# Editing a minibinder against aryl-sulfate sulfotransferase

The target was an aryl-sulfate sulfotransferase from Rhodobacterales, possibly a single domain of it.

Target sequence: MRPRKRSLILNGHNTSVSLEDLFWEELKNIAKEEELSINQLVAKIDESRNFEKSGLATELREFVLKHHLKKK

Starting minibinder sequence: HLSPEEKKRRRLLRKLLRVFFRYYYRKAKRNGISDAELLRRMVRFLIENGLERIGAIEILLEVFDEEIALENQ

In silico complex, binder last:
């Protein structure tokens, strides 16, 4: 399963992130659960980034994993 | 003990972990990171997030074995 480029609009700017289909679909599912657009969810995650993280794509993958680990 | 929903979530999480570990293994090898250093980083991530409780260490080792075997082809 290869990462694929996904287009996003963050704070009015076009950007992209490379994510595997499995991670992208789960990120969309989480956005739906929280009644957010995908752009809104990613913007929230991007705002809370630790500067020790290597990039947005890494942060999104970890967010999806943590969500399913702690889901209630 | 586990509800059907909990079992389904665990299966999905294990699939996500396999994809995650494979991606980071291949990225690390392209960047010249040793297997030992990568293993230390991934184990730290698992412990920090409580993932060892769902057998994530076994999945990590399986991915390492699979990727090493592919490198030898």
């Amino acid at each position: 399963m290869r990462p694929r480029k996904r287009s996003l609009i963050l704070n009015g700017h076009n950007t992209s992130v490379s994510l595997e289909d499995l991670f992208w679909e789960e990120l969309k599912n989480i956005a739906k659960e929280e009644e957010l657009s995908i752009n809104q969810l990613v913007a929230k995650i991007d705002e809370s980034r630790n500067f020790e993280k290597s990039g947005l794509a890494t942060e999104l993958r970890e967010f999806v994993l943590k969500h399913h680990l702690k889901k209630k | 003990h586990l509800s059907p929903e909990e079992k389904k979530r665990r299966r999905l999480l294990r699939k996500l972990l396999r994809v995650f570990f494979r991606y980071y293994y291949r990225k690390a090898k392209r960047n010249g990171i040793s297997d030992a250093e990568l293993l230390r980083r991934m184990v730290r991530f698992l412990i920090e997030n409580g993932l060892e409780r769902i057998g994530a260490i076994e999945i990590l080792l399986e991915v390492f074995d699979e990727e090493i075997a592919l490198e030898n082809q």

All structures and changes in binding described here were predicted by computer, and none was measured in the laboratory.

## Leu16 to Tyr

The first candidate changed Leu16 to Tyr in the binder's first helix, and it ranked worse than the starting design. Leu16 had nestled among the target's Leu22, Phe23, Glu26 and Val64, a largely nonpolar patch. With tyrosine, the binder could not be placed reliably on the target. The patch probably suited a compact aliphatic side chain better than a large ring with a polar tip.

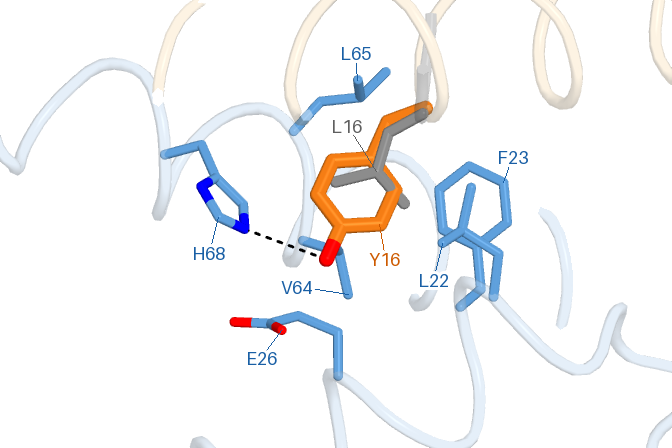
Binder Leu16 to Tyr, with the old side chain in gray, the new one in orange, and target residues including Leu22, Phe23, Glu26 and Val64 in blue. Throughout, dashed lines are the polar contacts of just the one model drawn; the description keeps to bonds found in a majority of the models.

## Leu12 to Tyr

Changing Leu12 to Tyr, one turn earlier in the same helix, reduced predicted binding relative to the starting design. The leucine had rested against the target's Glu26, whereas the tyrosine candidate had no dependable bound arrangement. The ring may have been too bulky for the site, though there were no new contacts to support that reading.

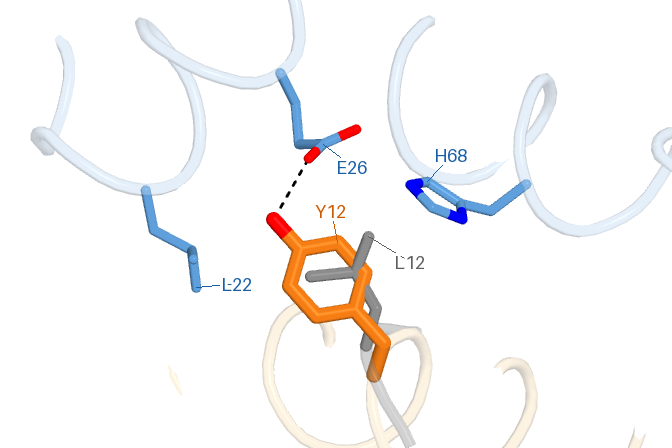
Binder Leu12 to Tyr, beside target Leu22, Glu26 and His68.

## Arg9 to Ile

The edit Arg9 to Ile gave a predicted loss, so the starting design was retained. From the binder's first helix, Arg9 had lain against the target's His68 and Lys71. With isoleucine, the placement of the binder became uncertain. A branched hydrocarbon was plausibly a poor match for this polar part of the target.

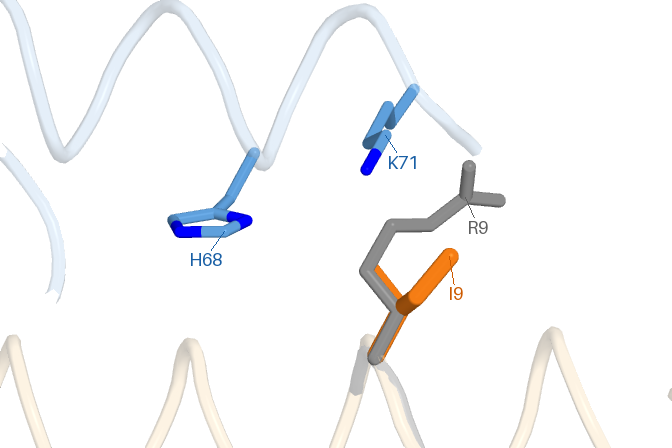
Binder Arg9 to Ile, beside target His68 and Lys71.

## Leu51 to Gly

Changing Leu51 to Gly, in a binder loop, produced a large predicted gain, and this candidate became the best design so far. Leucine had pressed against the target's Leu69, which glycine only grazed. Elsewhere, binder Arg9 gained a hydrogen bond to the backbone of target His68 and binder Phe45 reached target Lys66, while binder Leu13 lost contact with target Leu65.

Glycine has no side chain and allows backbone angles that other residues disfavor. The extra room or flexibility may have let the neighboring helices settle more favorably, outweighing the local loss of packing.

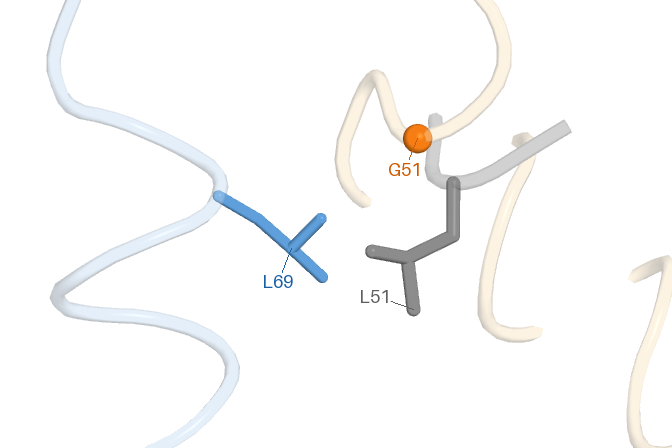
Binder Leu51 to Gly, beside target Leu69.

## Phe45 to Lys

With Gly51 carried forward, the candidate bearing Phe45 to Lys ranked far worse. The ring, on the binder's second helix, had covered the target's Glu62, Leu65 and Lys66, and no trustworthy complex emerged with lysine. Although the target's Glu62 might seem a natural partner for a positive charge, charged side chains also have hydrocarbon stems. Together with Leu65, these probably offered a surface better suited to a broad nonpolar ring.

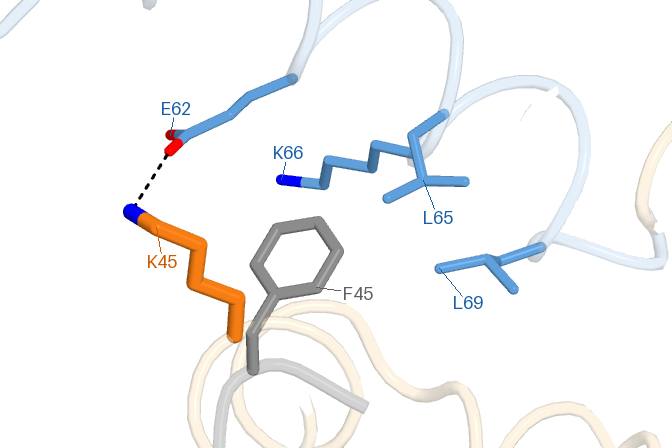
Binder Phe45 to Lys, beside target Glu62, Leu65, Lys66 and Leu69.

## Leu17 to Thr

Predicted binding was reduced by Leu17 to Thr, in the binder's first helix. Leucine had sat against the target's Leu65, but the shorter, more polar threonine scarcely reached it. New contacts appeared between binder Leu12 and target His68 and between binder Leu46 and target Leu69. These apparently did not make up for the thinner nonpolar cover on Leu65.

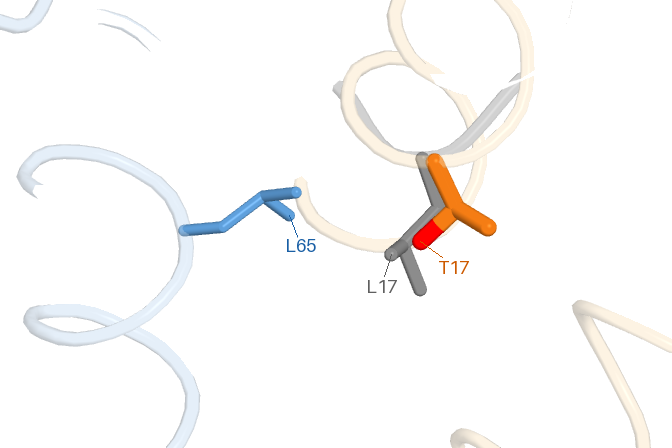
Binder Leu17 to Thr, beside target Leu65.

## Leu13 to Gly

The candidate with Leu13 to Gly was expected to be a weaker binder than the best design so far. Leu13 had contacted the target's His68 and Leu69, while glycine merely brushed His68. Binder Arg9 also lost its hydrogen bonds to the target backbone at His68 and Lys71. Unlike position 51, this site lay within a helix, where glycine probably cost helical stability as well as packing.

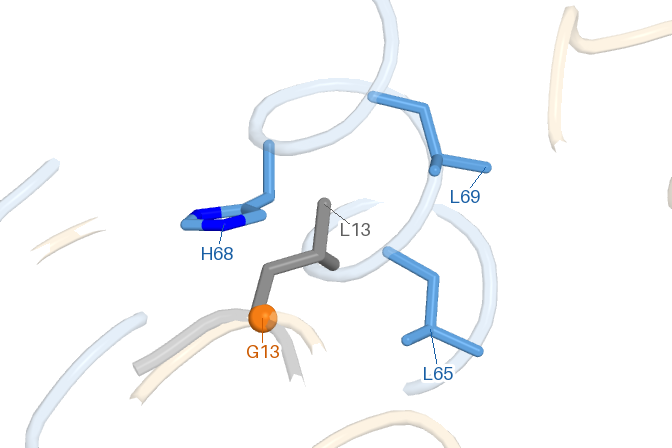
Binder Leu13 to Gly, beside target Leu65, His68 and Leu69.

## Glu71 to Leu

Changing Glu71 to Leu, in the binder's third helix, improved predicted binding, and the edit joined Gly51 in the best design so far. Neither side chain made lasting contact with the target, yet the interface shifted. Binder Leu12 met target His68, binder Leu16 met target Leu65, and binder Tyr24 formed a hydrogen bond to target Thr58, while binder Asn49 parted from target Leu69. The effect was presumably indirect, perhaps through the packing of the binder's own helices, but the contacts did not establish a cause.

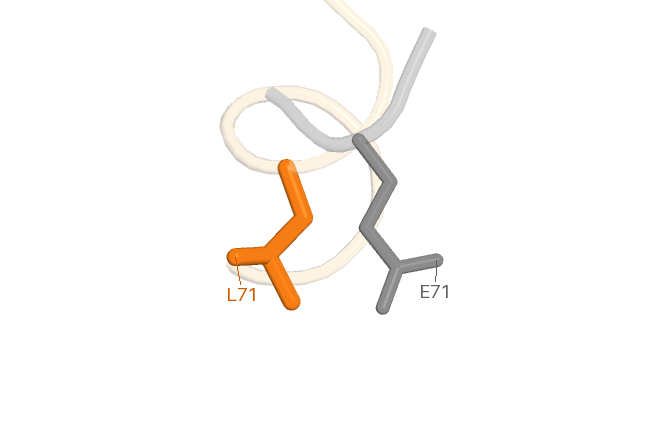
Binder Glu71 to Leu, with no target residue near enough to be drawn.

## Phe45 to Ala

A large predicted loss followed the edit Phe45 to Ala. The ring had spanned the target's Glu62, Leu65 and Lys66, whereas alanine made no consistent target contact. Binder Tyr23 also lost its packing on target Arg61, and binder Tyr24 its hydrogen bond to target Thr58. Contacts gained by binder Lys15 with target Leu22 and by binder Ile54 with target Leu69 did not compensate. Since both a long charged residue and a small neutral one fared badly here, the ring's nonpolar bulk was probably what mattered.

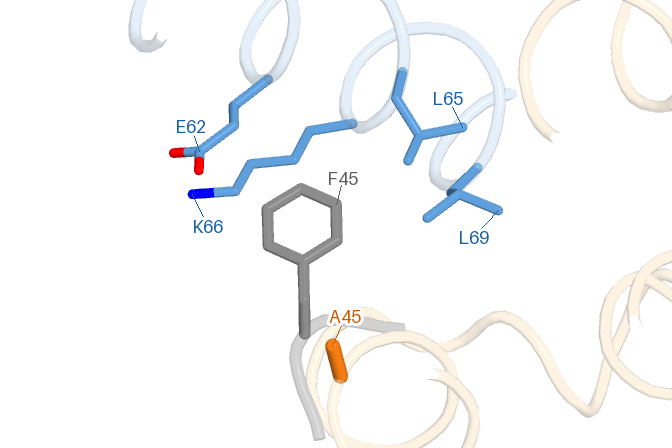
Binder Phe45 to Ala, beside target Glu62, Leu65, Lys66 and Leu69.

## Asn49 to Tyr

The candidate carrying Asn49 to Tyr, in the binder's second helix, ranked worse. Asparagine had leaned on the target's Lys66. Tyrosine kept that contact, added a hydrogen bond to the same residue, and extended to target Leu69 and Lys70. These contacts did not explain the result, a reminder that touching more of a target need not improve a design.

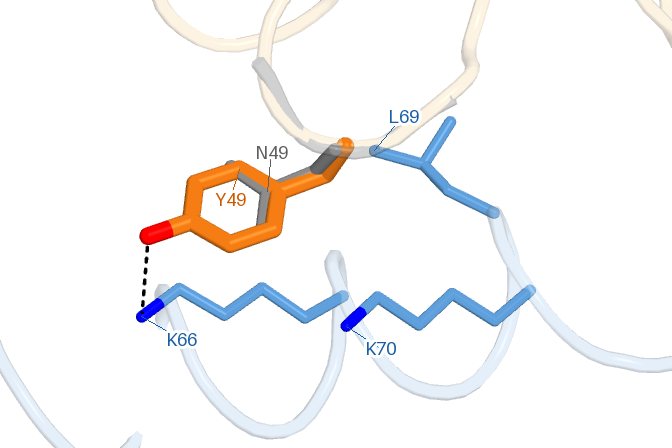
Binder Asn49 to Tyr, beside target Lys66, Leu69 and Lys70.

## Tyr24 to Glu

Predicted binding was essentially unchanged by Tyr24 to Glu, in the binder's first helix, and the edit was not kept. Tyrosine had packed against and hydrogen-bonded to the target's Thr58. Glutamate hardly touched it, but binder Lys27 supplied a replacement hydrogen bond. Binder Leu13 and Lys15 also gained packing, while Leu12 and Leu16 lost some and Arg9 gave up its bond to the backbone of target Lys71. The gains and losses seemed to cancel.

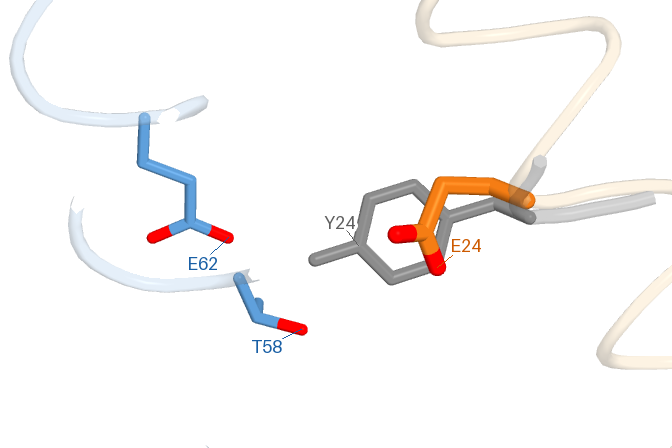
Binder Tyr24 to Glu, beside target Thr58 and Glu62.

## Phe20 to Trp

With Phe20 to Trp, the candidate ranked better and became the best design so far, retaining Gly51 and Leu71. From the binder's first helix, phenylalanine had contacted the target's Phe23, Arg61, Glu62 and Leu65. Tryptophan held on to Phe23, Arg61 and Leu65, while binder Leu16 and Leu17 no longer packed against target Leu65. The larger indole may have filled this site more fully, since its broad face suits aromatic, aliphatic and arginine neighbors alike.

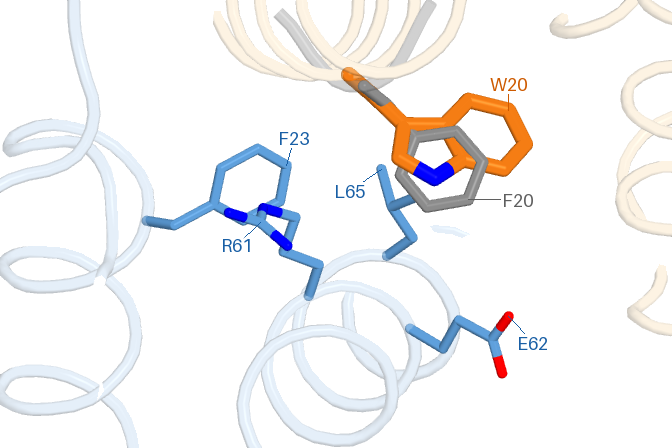
Binder Phe20 to Trp, beside target Phe23, Arg61, Glu62 and Leu65.

## Arg9 to Glu

The charge reversal Arg9 to Glu left predicted binding about the same, and arginine stayed. Arg9 had hydrogen-bonded to the target backbone at His68 and Lys71 and lain along Lys71, whereas glutamate only skimmed His68. Binder Arg53, however, formed a hydrogen bond to the backbone of target Leu69 and packed against target Lys71, which may have offset the loss. The contrast with isoleucine suggested a preference for a polar residue at position 9, although that edit was made in an earlier design.

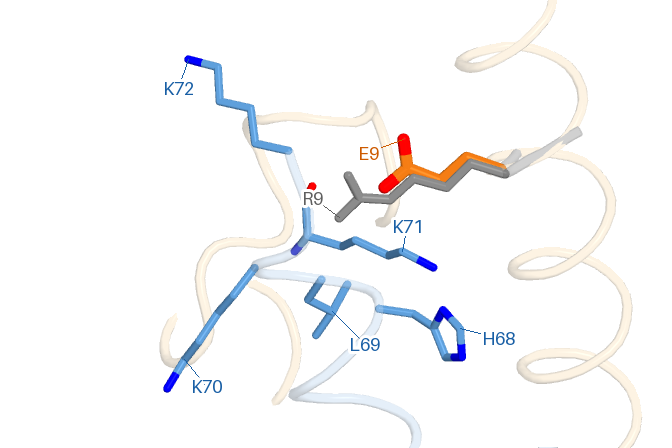
Binder Arg9 to Glu, beside the target stretch from His68 to Lys72.

## Lys15 to Arg

Changing Lys15 to Arg, in the binder's first helix, brought no clear predicted gain or loss and was not carried forward. Lysine had made only glancing contact with the target's Leu22, and arginine settled against it. Both side chains are long and positively charged, and the closer fit apparently added little.

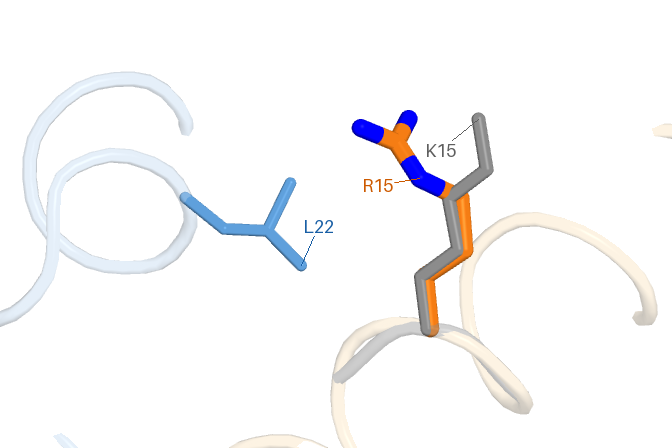
Binder Lys15 to Arg, beside target Leu22.

## Arg26 to Met

The candidate with Arg26 to Met ranked about level with the best design so far and was set aside. Although this position lay on the binder's first helix, neither residue stayed in contact with the target. Removing the charge therefore seemed to matter little to the interface.

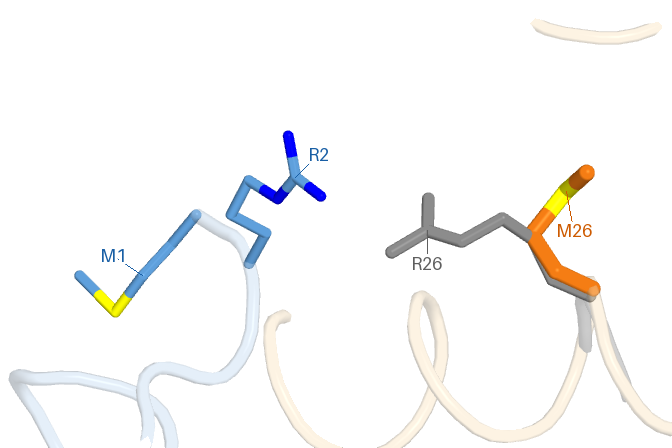
Binder Arg26 to Met, shown with target Met1 and Arg2.

## Arg26 to Tyr

The edit Arg26 to Tyr left predicted binding much as it was, so arginine was retained. Tyrosine, like arginine and methionine, found no regular partner on the target. Similar results with charged, flexible nonpolar and aromatic side chains suggested that this binder position lay outside the working interface.

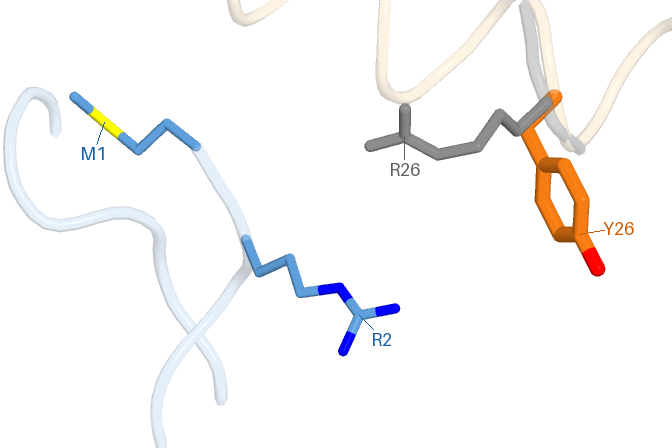
Binder Arg26 to Tyr, shown with target Met1 and Arg2.

## Leu16 to Lys

The candidate with Leu16 to Lys was expected to be a far weaker binder and was not kept. In the best design so far, Leu16 sat among the target's Leu22, Phe23, Val64 and His68. With lysine, no reliable binding geometry was found. Burying a charge in such a nonpolar site is costly, and together with the tyrosine result this suggested a need for a hydrophobic side chain of about leucine's size.

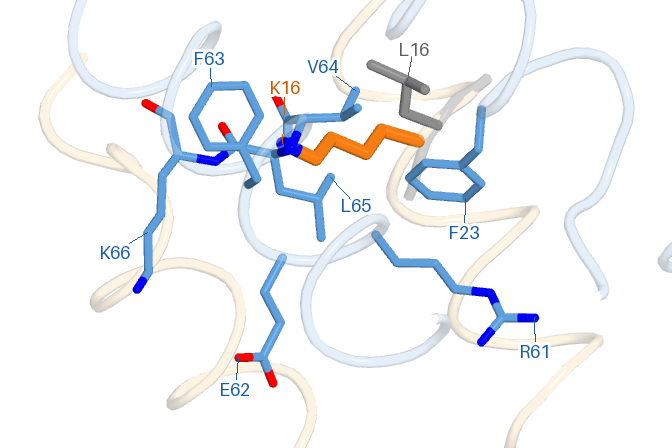
Binder Leu16 to Lys, laid onto the earlier design's pose, with target Phe23 and Arg61 through Lys66.

## The final design

The best design overall combined Leu51 to Gly, Glu71 to Leu and Phe20 to Trp. It ranked far better than the starting design, and its interface was predicted with confidence.

Final sequence: HLSPEEKKRRRLLRKLLRVWFRYYYRKAKRNGISDAELLRRMVRFLIENGGERIGAIEILLEVFDEEIALLNQ

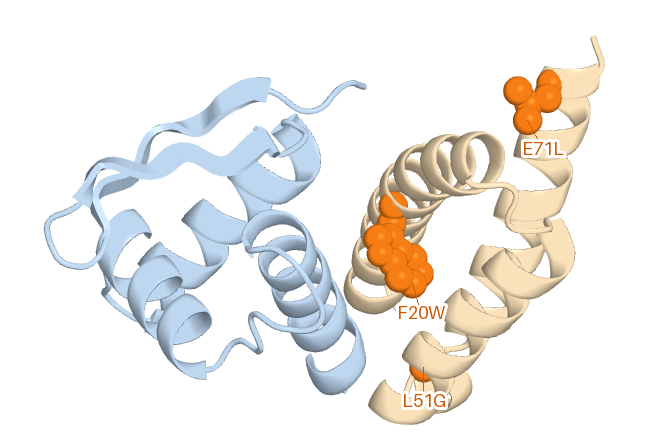
The whole final complex, with the target in pale blue, the binder in pale orange, and the side chains that differ from the start as orange spheres.

## What this target wants from a binder

The predictions favored a hydrophobic binder face covering the target's Leu22, Phe23, Val64, Leu65 and Leu69. At its center, they preferred leucine at binder position 16, tryptophan over phenylalanine at 20, and a large nonpolar ring at 45. Leucines at 12, 13 and 17 each outranked the one alternative tried. Binder Val19, Tyr23, Leu46 and Ile54 also packed against the target, but their preferences went untested.

Around this core, the predictions favored asparagine over tyrosine at binder position 49 and a polar residue at 9, where arginine could bond to the target backbone but glutamate did about as well. Positions 15, 24 and 26 tolerated the edits tried. Glycine at loop position 51 and leucine at 71 were favored despite little or no direct contact, probably because they affected how the rest of the binder met the target.

The predictions weighed most heavily against lysine at binder position 16 or 45 and against shrinking Phe45 to alanine. They also disfavored tyrosine at 12, 16 or 49, isoleucine at 9, threonine at 17, and glycine within the helix at 13.